User: The target is a HAD family hydrolase from Pseudomonadota.

Target sequence: MTIQAVIFDAFGTLMKIQDGSHPYRQLMKIGKAHGRRPRPDDASFLMKSAITLTQAAAHLGITASPEQLSTLETVLADEIAAAEAYPDGLKAVKLLQEQGIRIGVCSNLAFPYRQAVLRCYPTLDAYAFSCDLGVMKPEPAIYSWVCDQLGASPTASWMVGDSQRCDRDGPTAVGIRGFFVDRTCNNGDCPELVTFARKVLATAP

Starting antibody Fv, numbered sequentially along each chain: VH: QVQLVQSGAEVKKPGASVKVSCKASGYTFTDHGMHWVRQAPGQGLEWMGYIYPKQGIIKYNEKFKGKATMTSDTSASTAYMELSSLRSDDTAVYYCARATTFRNFAMEYWGQGTTVTVSS VL: DIVMTQSPSTLSASVGDRVTITCKASQSVIYNVAWYQQKPGKAPKLLISDRGKLQSGVPSRFSGSGSGTEFTLTISSLQPDDFATYFCQQYDVSQWTFGQGTKLEIK

Structure prediction before any mutation:
Amino acid sequence: MTIQAVIFDAFGTLMKIQDGSHPYRQLMKIGKAHGRRPRPDDASFLMKSAITLTQAAAHLGITASPEQLSTLETVLADEIAAAEAYPDGLKAVKLLQEQGIRIGVCSNLAFPYRQAVLRCYPTLDAYAFSCDLGVMKPEPAIYSWVCDQLGASPTASWMVGDSQRCDRDGPTAVGIRGFFVDRTCNNGDCPELVTFARKVLATAP
Amino acid sequence: QVQLVQSGAEVKKPGASVKVSCKASGYTFTDHGMHWVRQAPGQGLEWMGYIYPKQGIIKYNEKFKGKATMTSDTSASTAYMELSSLRSDDTAVYYCARATTFRNFAMEYWGQGTTVTVSS
Amino acid sequence: DIVMTQSPSTLSASVGDRVTITCKASQSVIYNVAWYQQKPGKAPKLLISDRGKLQSGVPSRFSGSGSGTEFTLTISSLQPDDFATYFCQQYDVSQWTFGQGTKLEIK
């Protein structure tokens, strides 16, 4: 047995957020309306910090009324509550767990979205969230960390996600076998996660 | 056998600094994170943060940012926690602890504790 | 931060009693709750991880259960060695927090 662990990306791979509200985008628009210029590191700051949307507004120097912030927090809570697992994601995780393969998540996300991942996939062996760790994909540290939590070497680990850069190429650079899932057109290494799970299981001796 | 051995008790005056060491043995130091937990006299436990030496990952409880500094020396298998600008309410026992291998935040192995007393 | 509130604060019991210590979270905690035992002048000892996983060398009279916001530690038949302070801990959310402790005293 050469494969001991599998690492999944979260949003766009295991689960999806309903299209619509984008509360952090709305926060940035409020900042721009009050003269704040967007910075190149705004997104990475949000994804590397364990803070609420309201705390993020303060740290970014965004002037917003308490009413505006309360509205955005409600929009964010609704977006999180509406997030859903993909059925093939749930099935893939179950198939792999039944065969004793350890399962991790590796996700670049703002802190509040952690709840959606933990609600949809509460039984995984490790959760590498950029907001918890202060590092994000494709930085080598995040992949190394999740492998250690899974008790598996990178060479005994496969990873799959919907970003070629973060979920295929990034893990490949540290010795993890990376796969790109493309749910929309047939340009990926797999079209959905059950196909990926069966490929993992077919490589067992 | 996994063992965490901490430096001895310290008595400090307000405004000073203290650096507590935690020497690990019985496992590969860089494969695990090290946590720091404090316990004020007659009080409960308070998580201060963790360090993962291999990856260079450090996380502080927000309460201790700017107060505590966590470092390590991988060649000596030793973790350090430094407290700056000591106040009397920093008087506590300070523990290092290693998390379990999986679901890595339950604290399986503990040092014996280091008592830091801050008095004028 | 998730506040972990233990009850009771102090529990008096006799050898052979069944006791239950409760820990309530201010928000839902799905899986990652641990229980520790601490004796005076000693470091804490991990008893239970992942709300119900008994640690190696811990007697089978200790058990943990619960979900959502309410978690329990049960000792089915108290032994003299069990008189100590007990702490719950959540490690599901990034600011890991302990309960305030429950002191278990001999009656």

All structures and outcomes here are computed predictions, with no experimental check.

In the first round, what does heavy-chain Q55Y do?

Expert: Predicted affinity decreases sharply. In the starting design, our reference, this CDR-H2 glutamine lies against target A141, S144 and W145 and hydrogen-bonds to S144 and D148. The tyrosine variant cannot be placed reliably, so a poor fit of its bulky ring is only an inference.

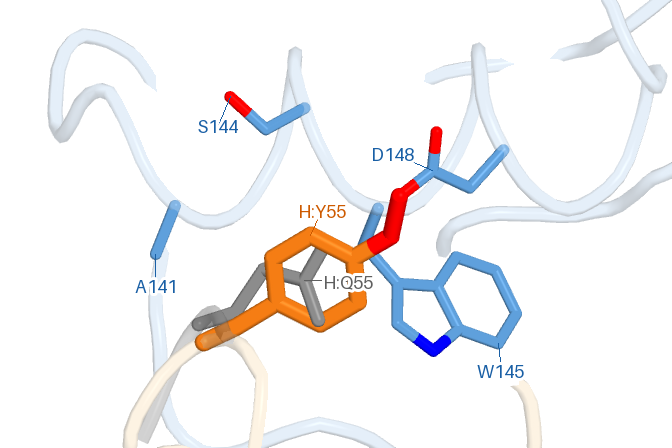
Heavy-chain Q55Y beside target A141, S144, W145 and D148, with the old side chain gray, the new one orange and target residues blue. Dashes in these pictures mark polar contacts in a single prediction; some don't hold up in repeat predictions, and the text doesn't count them.

User: What about heavy-chain I57L, in the same loop?

Expert: It brings a large decrease in predicted affinity. Isoleucine rests on a hydrophobic patch formed by target L133, V135 and W145. Leucine loses L133, while light-chain D92 gains a salt bridge to target R114. The two side chains are the same size, which suggests that the patch is sensitive to where they branch.

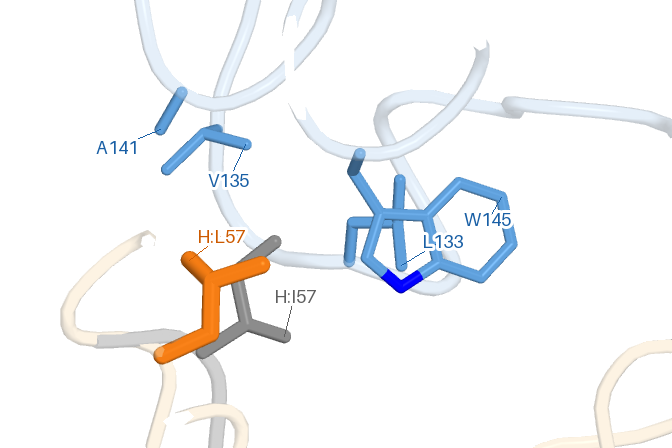
Heavy-chain I57L with target L133, V135, A141 and W145.

User: How does heavy-chain Y52W fare?

Expert: Predicted affinity decreases, so the reference stays. This CDR-H2 tyrosine sits against target W145. Tryptophan keeps that contact and also reaches target Q149, so the contacts alone do not explain the loss.

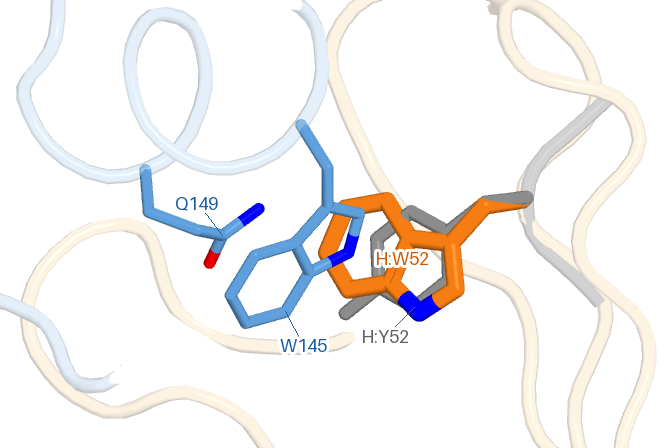
Heavy-chain Y52W next to target W145 and Q149.

User: And light-chain V93P?

Expert: Predicted affinity increases, and this variant becomes the reference. In CDR-L3, valine touches target F111, whereas proline meets target D132. Light-chain D92 trades a backbone hydrogen bond to target R114 for a salt bridge, though it also nears the like-charged D132. Heavy-chain R103 gains a backbone-to-backbone hydrogen bond with target D125. Proline restricts the backbone and may hold its loop in a more suitable shape.

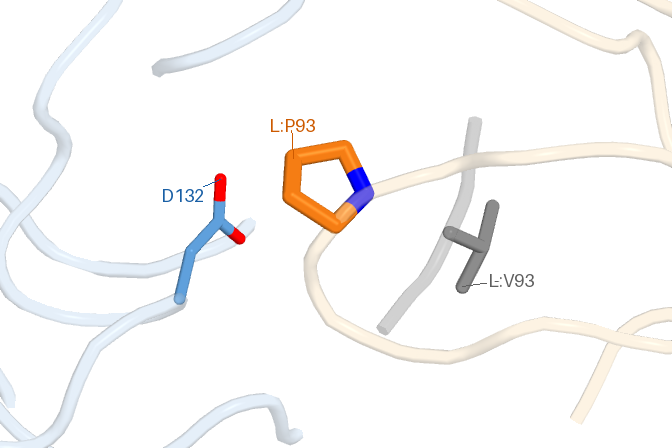
Light-chain V93P near target D132, with the old binder laid onto the new pose.

User: What happens with heavy-chain Q55N and light-chain P93K together?

Expert: The pair decreases predicted affinity greatly and is dropped. In the reference, the glutamine hydrogen-bonds to target S144 and D148, and the proline touches target D132. The variant has no dependable pose to compare. Asparagine may be too short, or lysine may loosen CDR-L3, but this round cannot separate their effects.

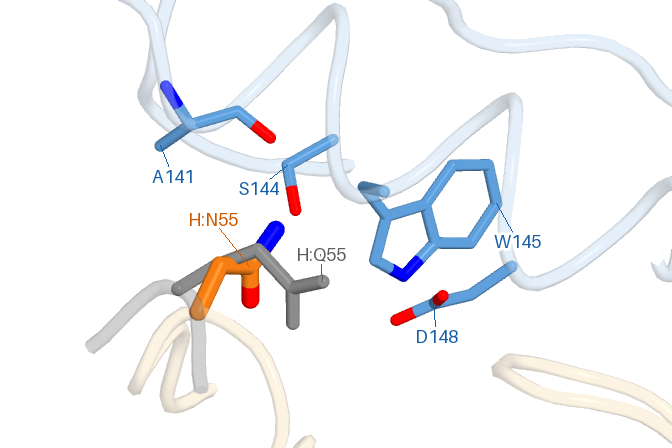
Heavy-chain Q55N laid onto the earlier design's pose, with target A141, S144, W145 and D148.

User: How about light-chain Q95H with light-chain W96F?

Expert: Together they increase predicted affinity, and both enter the reference. Neither CDR-L3 position contacts the target consistently, before or after, so the contacts offer no explanation. An indirect effect on loop shape or chain pairing is possible, and neither replacement can take the credit alone.

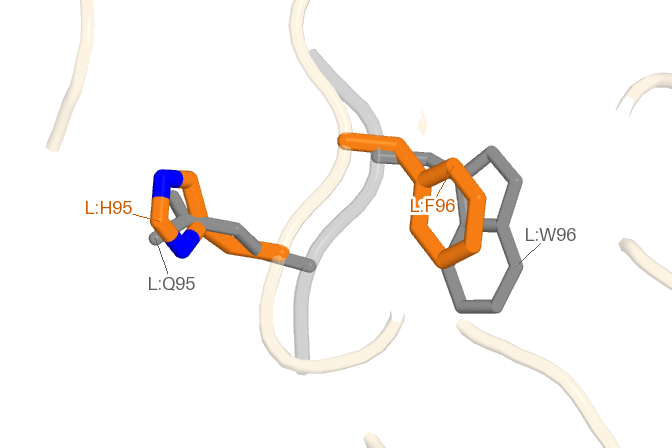
Light-chain Q95H and W96F, with no target residue close enough to be drawn.

User: What does heavy-chain K54N do?

Expert: Predicted affinity decreases steeply. This CDR-H2 lysine lies against target D148 and forms a salt bridge with it. Asparagine is shorter and neutral, so losing the charge pair is a plausible cause, although the variant's placement is too uncertain to show its contacts.

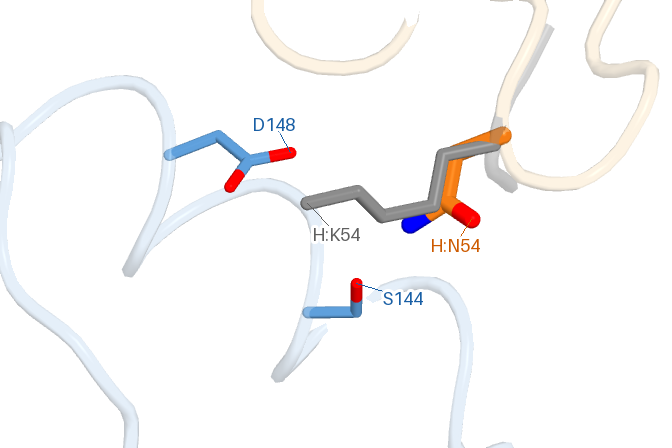
Heavy-chain K54N laid onto the earlier design's pose, beside target S144 and D148.

User: What does heavy-chain Y52W give on the current reference?

Expert: Once again, predicted affinity decreases. Tryptophan keeps tyrosine's contact with target W145 and adds Q149, and this time heavy-chain K59 gains a hydrogen bond to the backbone of target C131. The same outcome on two backgrounds suggests that the larger ring has a cost these contacts do not reveal.

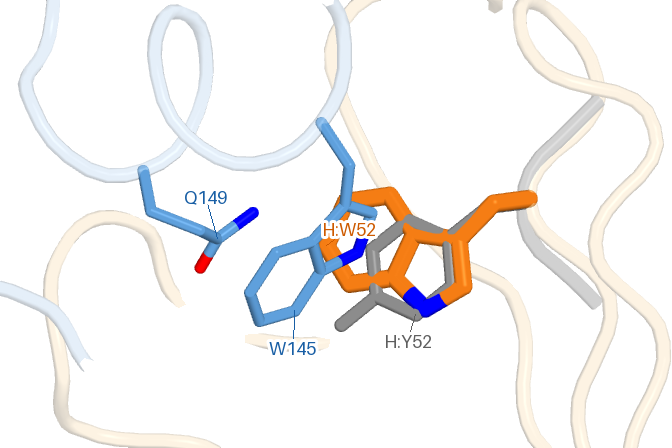
Heavy-chain Y52W with target W145 and Q149.

User: And heavy-chain R103M, in CDR-H3?

Expert: This replacement decreases predicted affinity. Methionine preserves arginine's backbone-to-backbone hydrogen bond with target D125 and its contact with target Y127. Its nonpolar side chain, however, loses the hydrogen bond to the backbone of target P122, which suggests that this target loop prefers a polar partner. Light-chain I30 picks up a contact with target R114, but the reference stays.

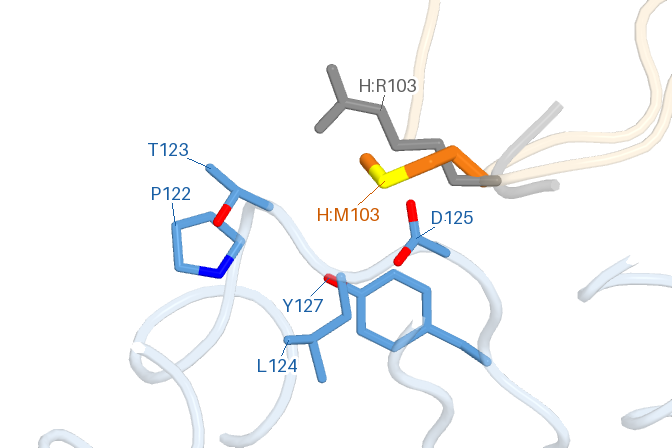
Heavy-chain R103M alongside target P122, T123, L124, D125 and Y127.

User: How does heavy-chain K54S compare with the reference?

Expert: There is a large decrease in predicted affinity. Serine cannot reproduce lysine's salt bridge to target D148, and no trustworthy pose emerges. With both serine and asparagine faring poorly, polarity alone seems insufficient here. Lysine's charge, its reach or both probably matter.

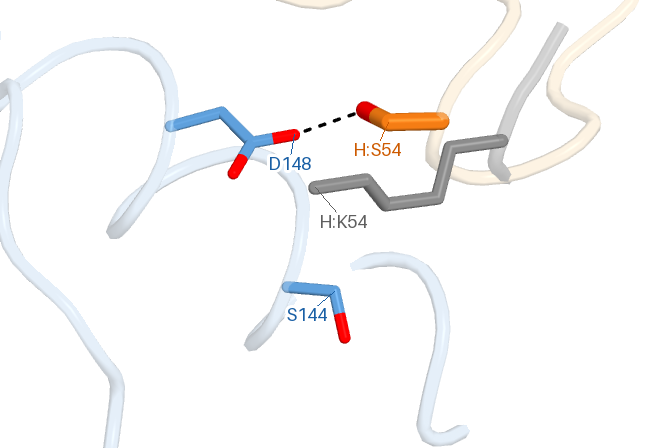
Heavy-chain K54S laid onto the earlier design's pose, near target S144 and D148.

User: What about heavy-chain T30L?

Expert: Predicted affinity is essentially unchanged, and threonine stays. Either side chain at this CDR-H1 position only grazes target D148, which may be why a switch from polar to hydrophobic matters so little. Light-chain I30 gains a contact with target R114, with no evident benefit.

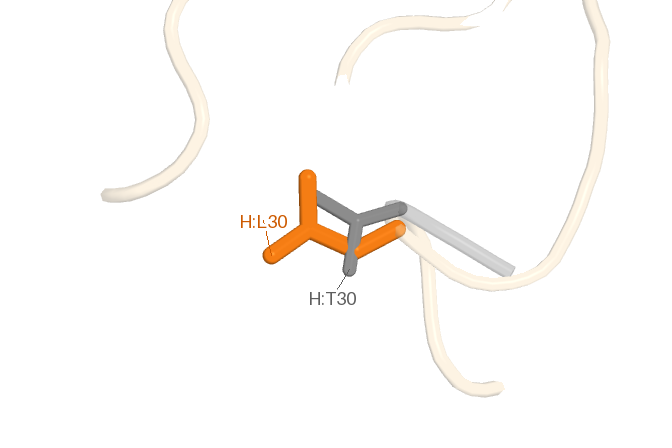
Heavy-chain T30L, with no target residue near enough to be drawn.

User: What follows from heavy-chain T101K?

Expert: Predicted affinity increases, and the lysine joins the reference. Threonine at this CDR-H3 position touches target Q149. Lysine instead lies against target D148 and hydrogen-bonds to its backbone. The long side chain probably helps by bringing a positive donor to a carbonyl near the end of the target helix.

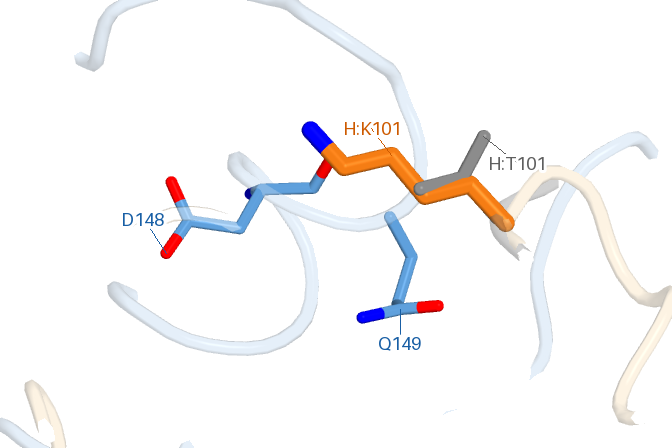
Heavy-chain T101K beside target D148 and Q149.

User: And heavy-chain R103S?

Expert: Predicted affinity holds about level, so the reference keeps arginine. Serine gives up the hydrogen bond to the backbone of target P122 but bonds to the backbone of L124, D125 and A126. The backbone pairing with D125 and the contact with Y127 remain, and light-chain I30 gains a contact with target Q115. Set beside methionine, this suggests that hydrogen bonding to the loop matters more than length or charge.

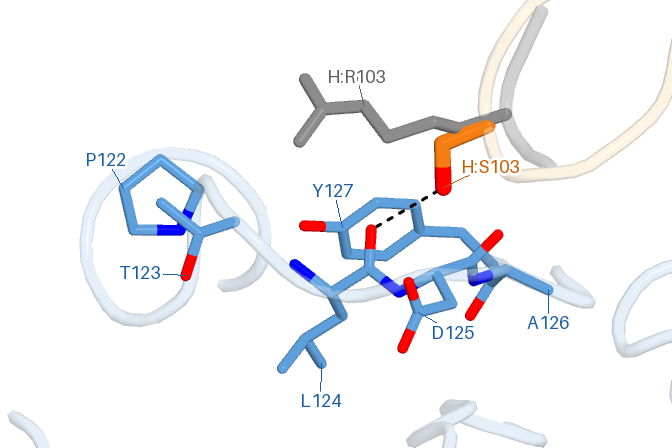
Heavy-chain R103S with target P122, T123, L124, D125, A126 and Y127.

User: What do heavy-chain Q55A and light-chain D92Y do in combination?

Expert: Predicted affinity decreases by a wide margin, and neither is kept. Alanine still touches target A141 but loses glutamine's contacts with S144, W145 and D148. Tyrosine lies against target R114 and L118, giving up aspartate's salt bridge to R114 and its like-charge approach to D132.

The pose also shifts. Among other changes, heavy-chain Y52 gains a hydrogen bond to target D148, heavy-chain Y50 loses its bond to the backbone of target D132, and heavy-chain I57 leaves target L133. Losing the glutamine fits the earlier rounds as a cause, but either replacement could contribute.

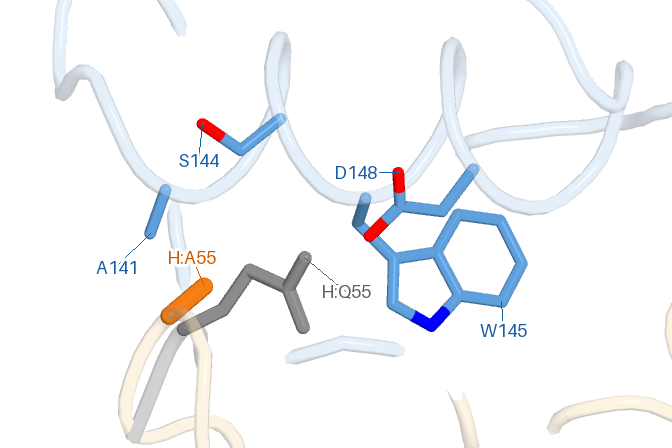
Heavy-chain Q55A near target A141, S144, W145 and D148.

User: How does heavy-chain Y52R fare?

Expert: It decreases predicted affinity strongly. Like tyrosine, arginine touches target W145, and it adds a salt bridge to target D148. Other gains include a salt bridge between heavy-chain R103 and target D125. However, heavy-chain Y50 and K101 lose their hydrogen bonds to the backbone of target D132 and D148, respectively. Another positive side chain may crowd the lysines around D148, and tyrosine's ring may suit W145 better than either arginine or tryptophan does.

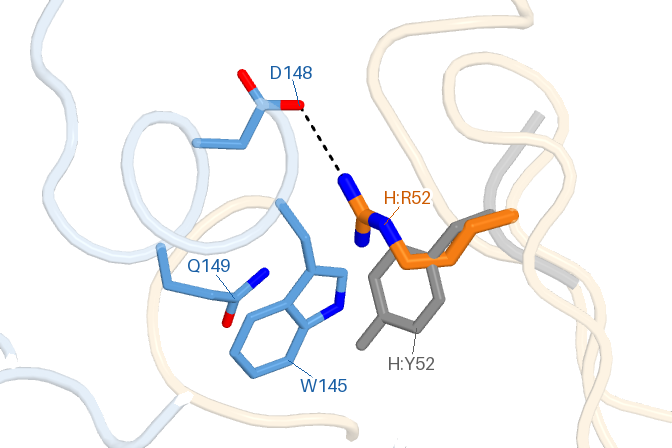
Heavy-chain Y52R with target W145, D148 and Q149.

User: Which design is best overall?

Expert: It is the reference carrying light-chain V93P, Q95H and W96F with heavy-chain T101K. Its predicted affinity is far higher than that of the start, and its interface is modelled with confidence.

Its sequence is: VH: QVQLVQSGAEVKKPGASVKVSCKASGYTFTDHGMHWVRQAPGQGLEWMGYIYPKQGIIKYNEKFKGKATMTSDTSASTAYMELSSLRSDDTAVYYCARATKFRNFAMEYWGQGTTVTVSS VL: DIVMTQSPSTLSASVGDRVTITCKASQSVIYNVAWYQQKPGKAPKLLISDRGKLQSGVPSRFSGSGSGTEFTLTISSLQPDDFATYFCQQYDPSHFTFGQGTKLEIK

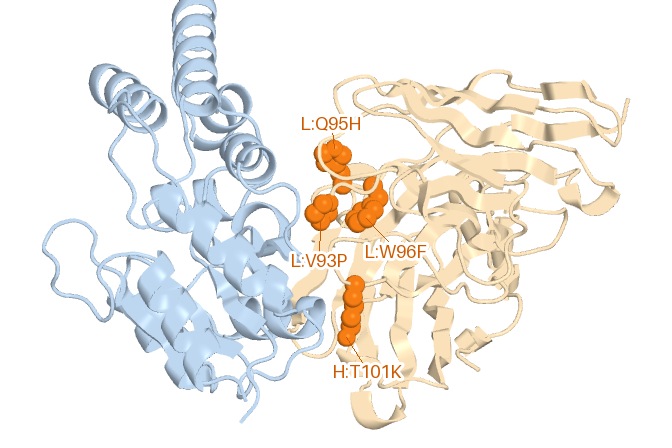
The whole final complex, with the target pale blue, the binder pale orange and side chains that differ from the start as orange spheres.

User: What does this target want from a binder?

Expert: The predictions favor a closely fitted CDR-H2 around target W145 and D148. On the heavy chain, that means tyrosine at 52 against W145, lysine at 54 for the salt bridge, glutamine at 55 for hydrogen bonds to S144 and D148, and isoleucine at 57 on the hydrophobic patch. In CDR-H3, they favor side chains that bond to the target backbone: lysine at heavy-chain 101, and arginine or serine at 103.

On the light chain, they favor proline at 93, with D92 paired to target R114, and the combination of H95 and F96, whose role appears indirect.

They disfavor short neutral residues at heavy-chain 54, tyrosine at 55, leucine at 57, methionine at 103, and tryptophan or arginine at 52, where added contacts come with lower predicted affinity.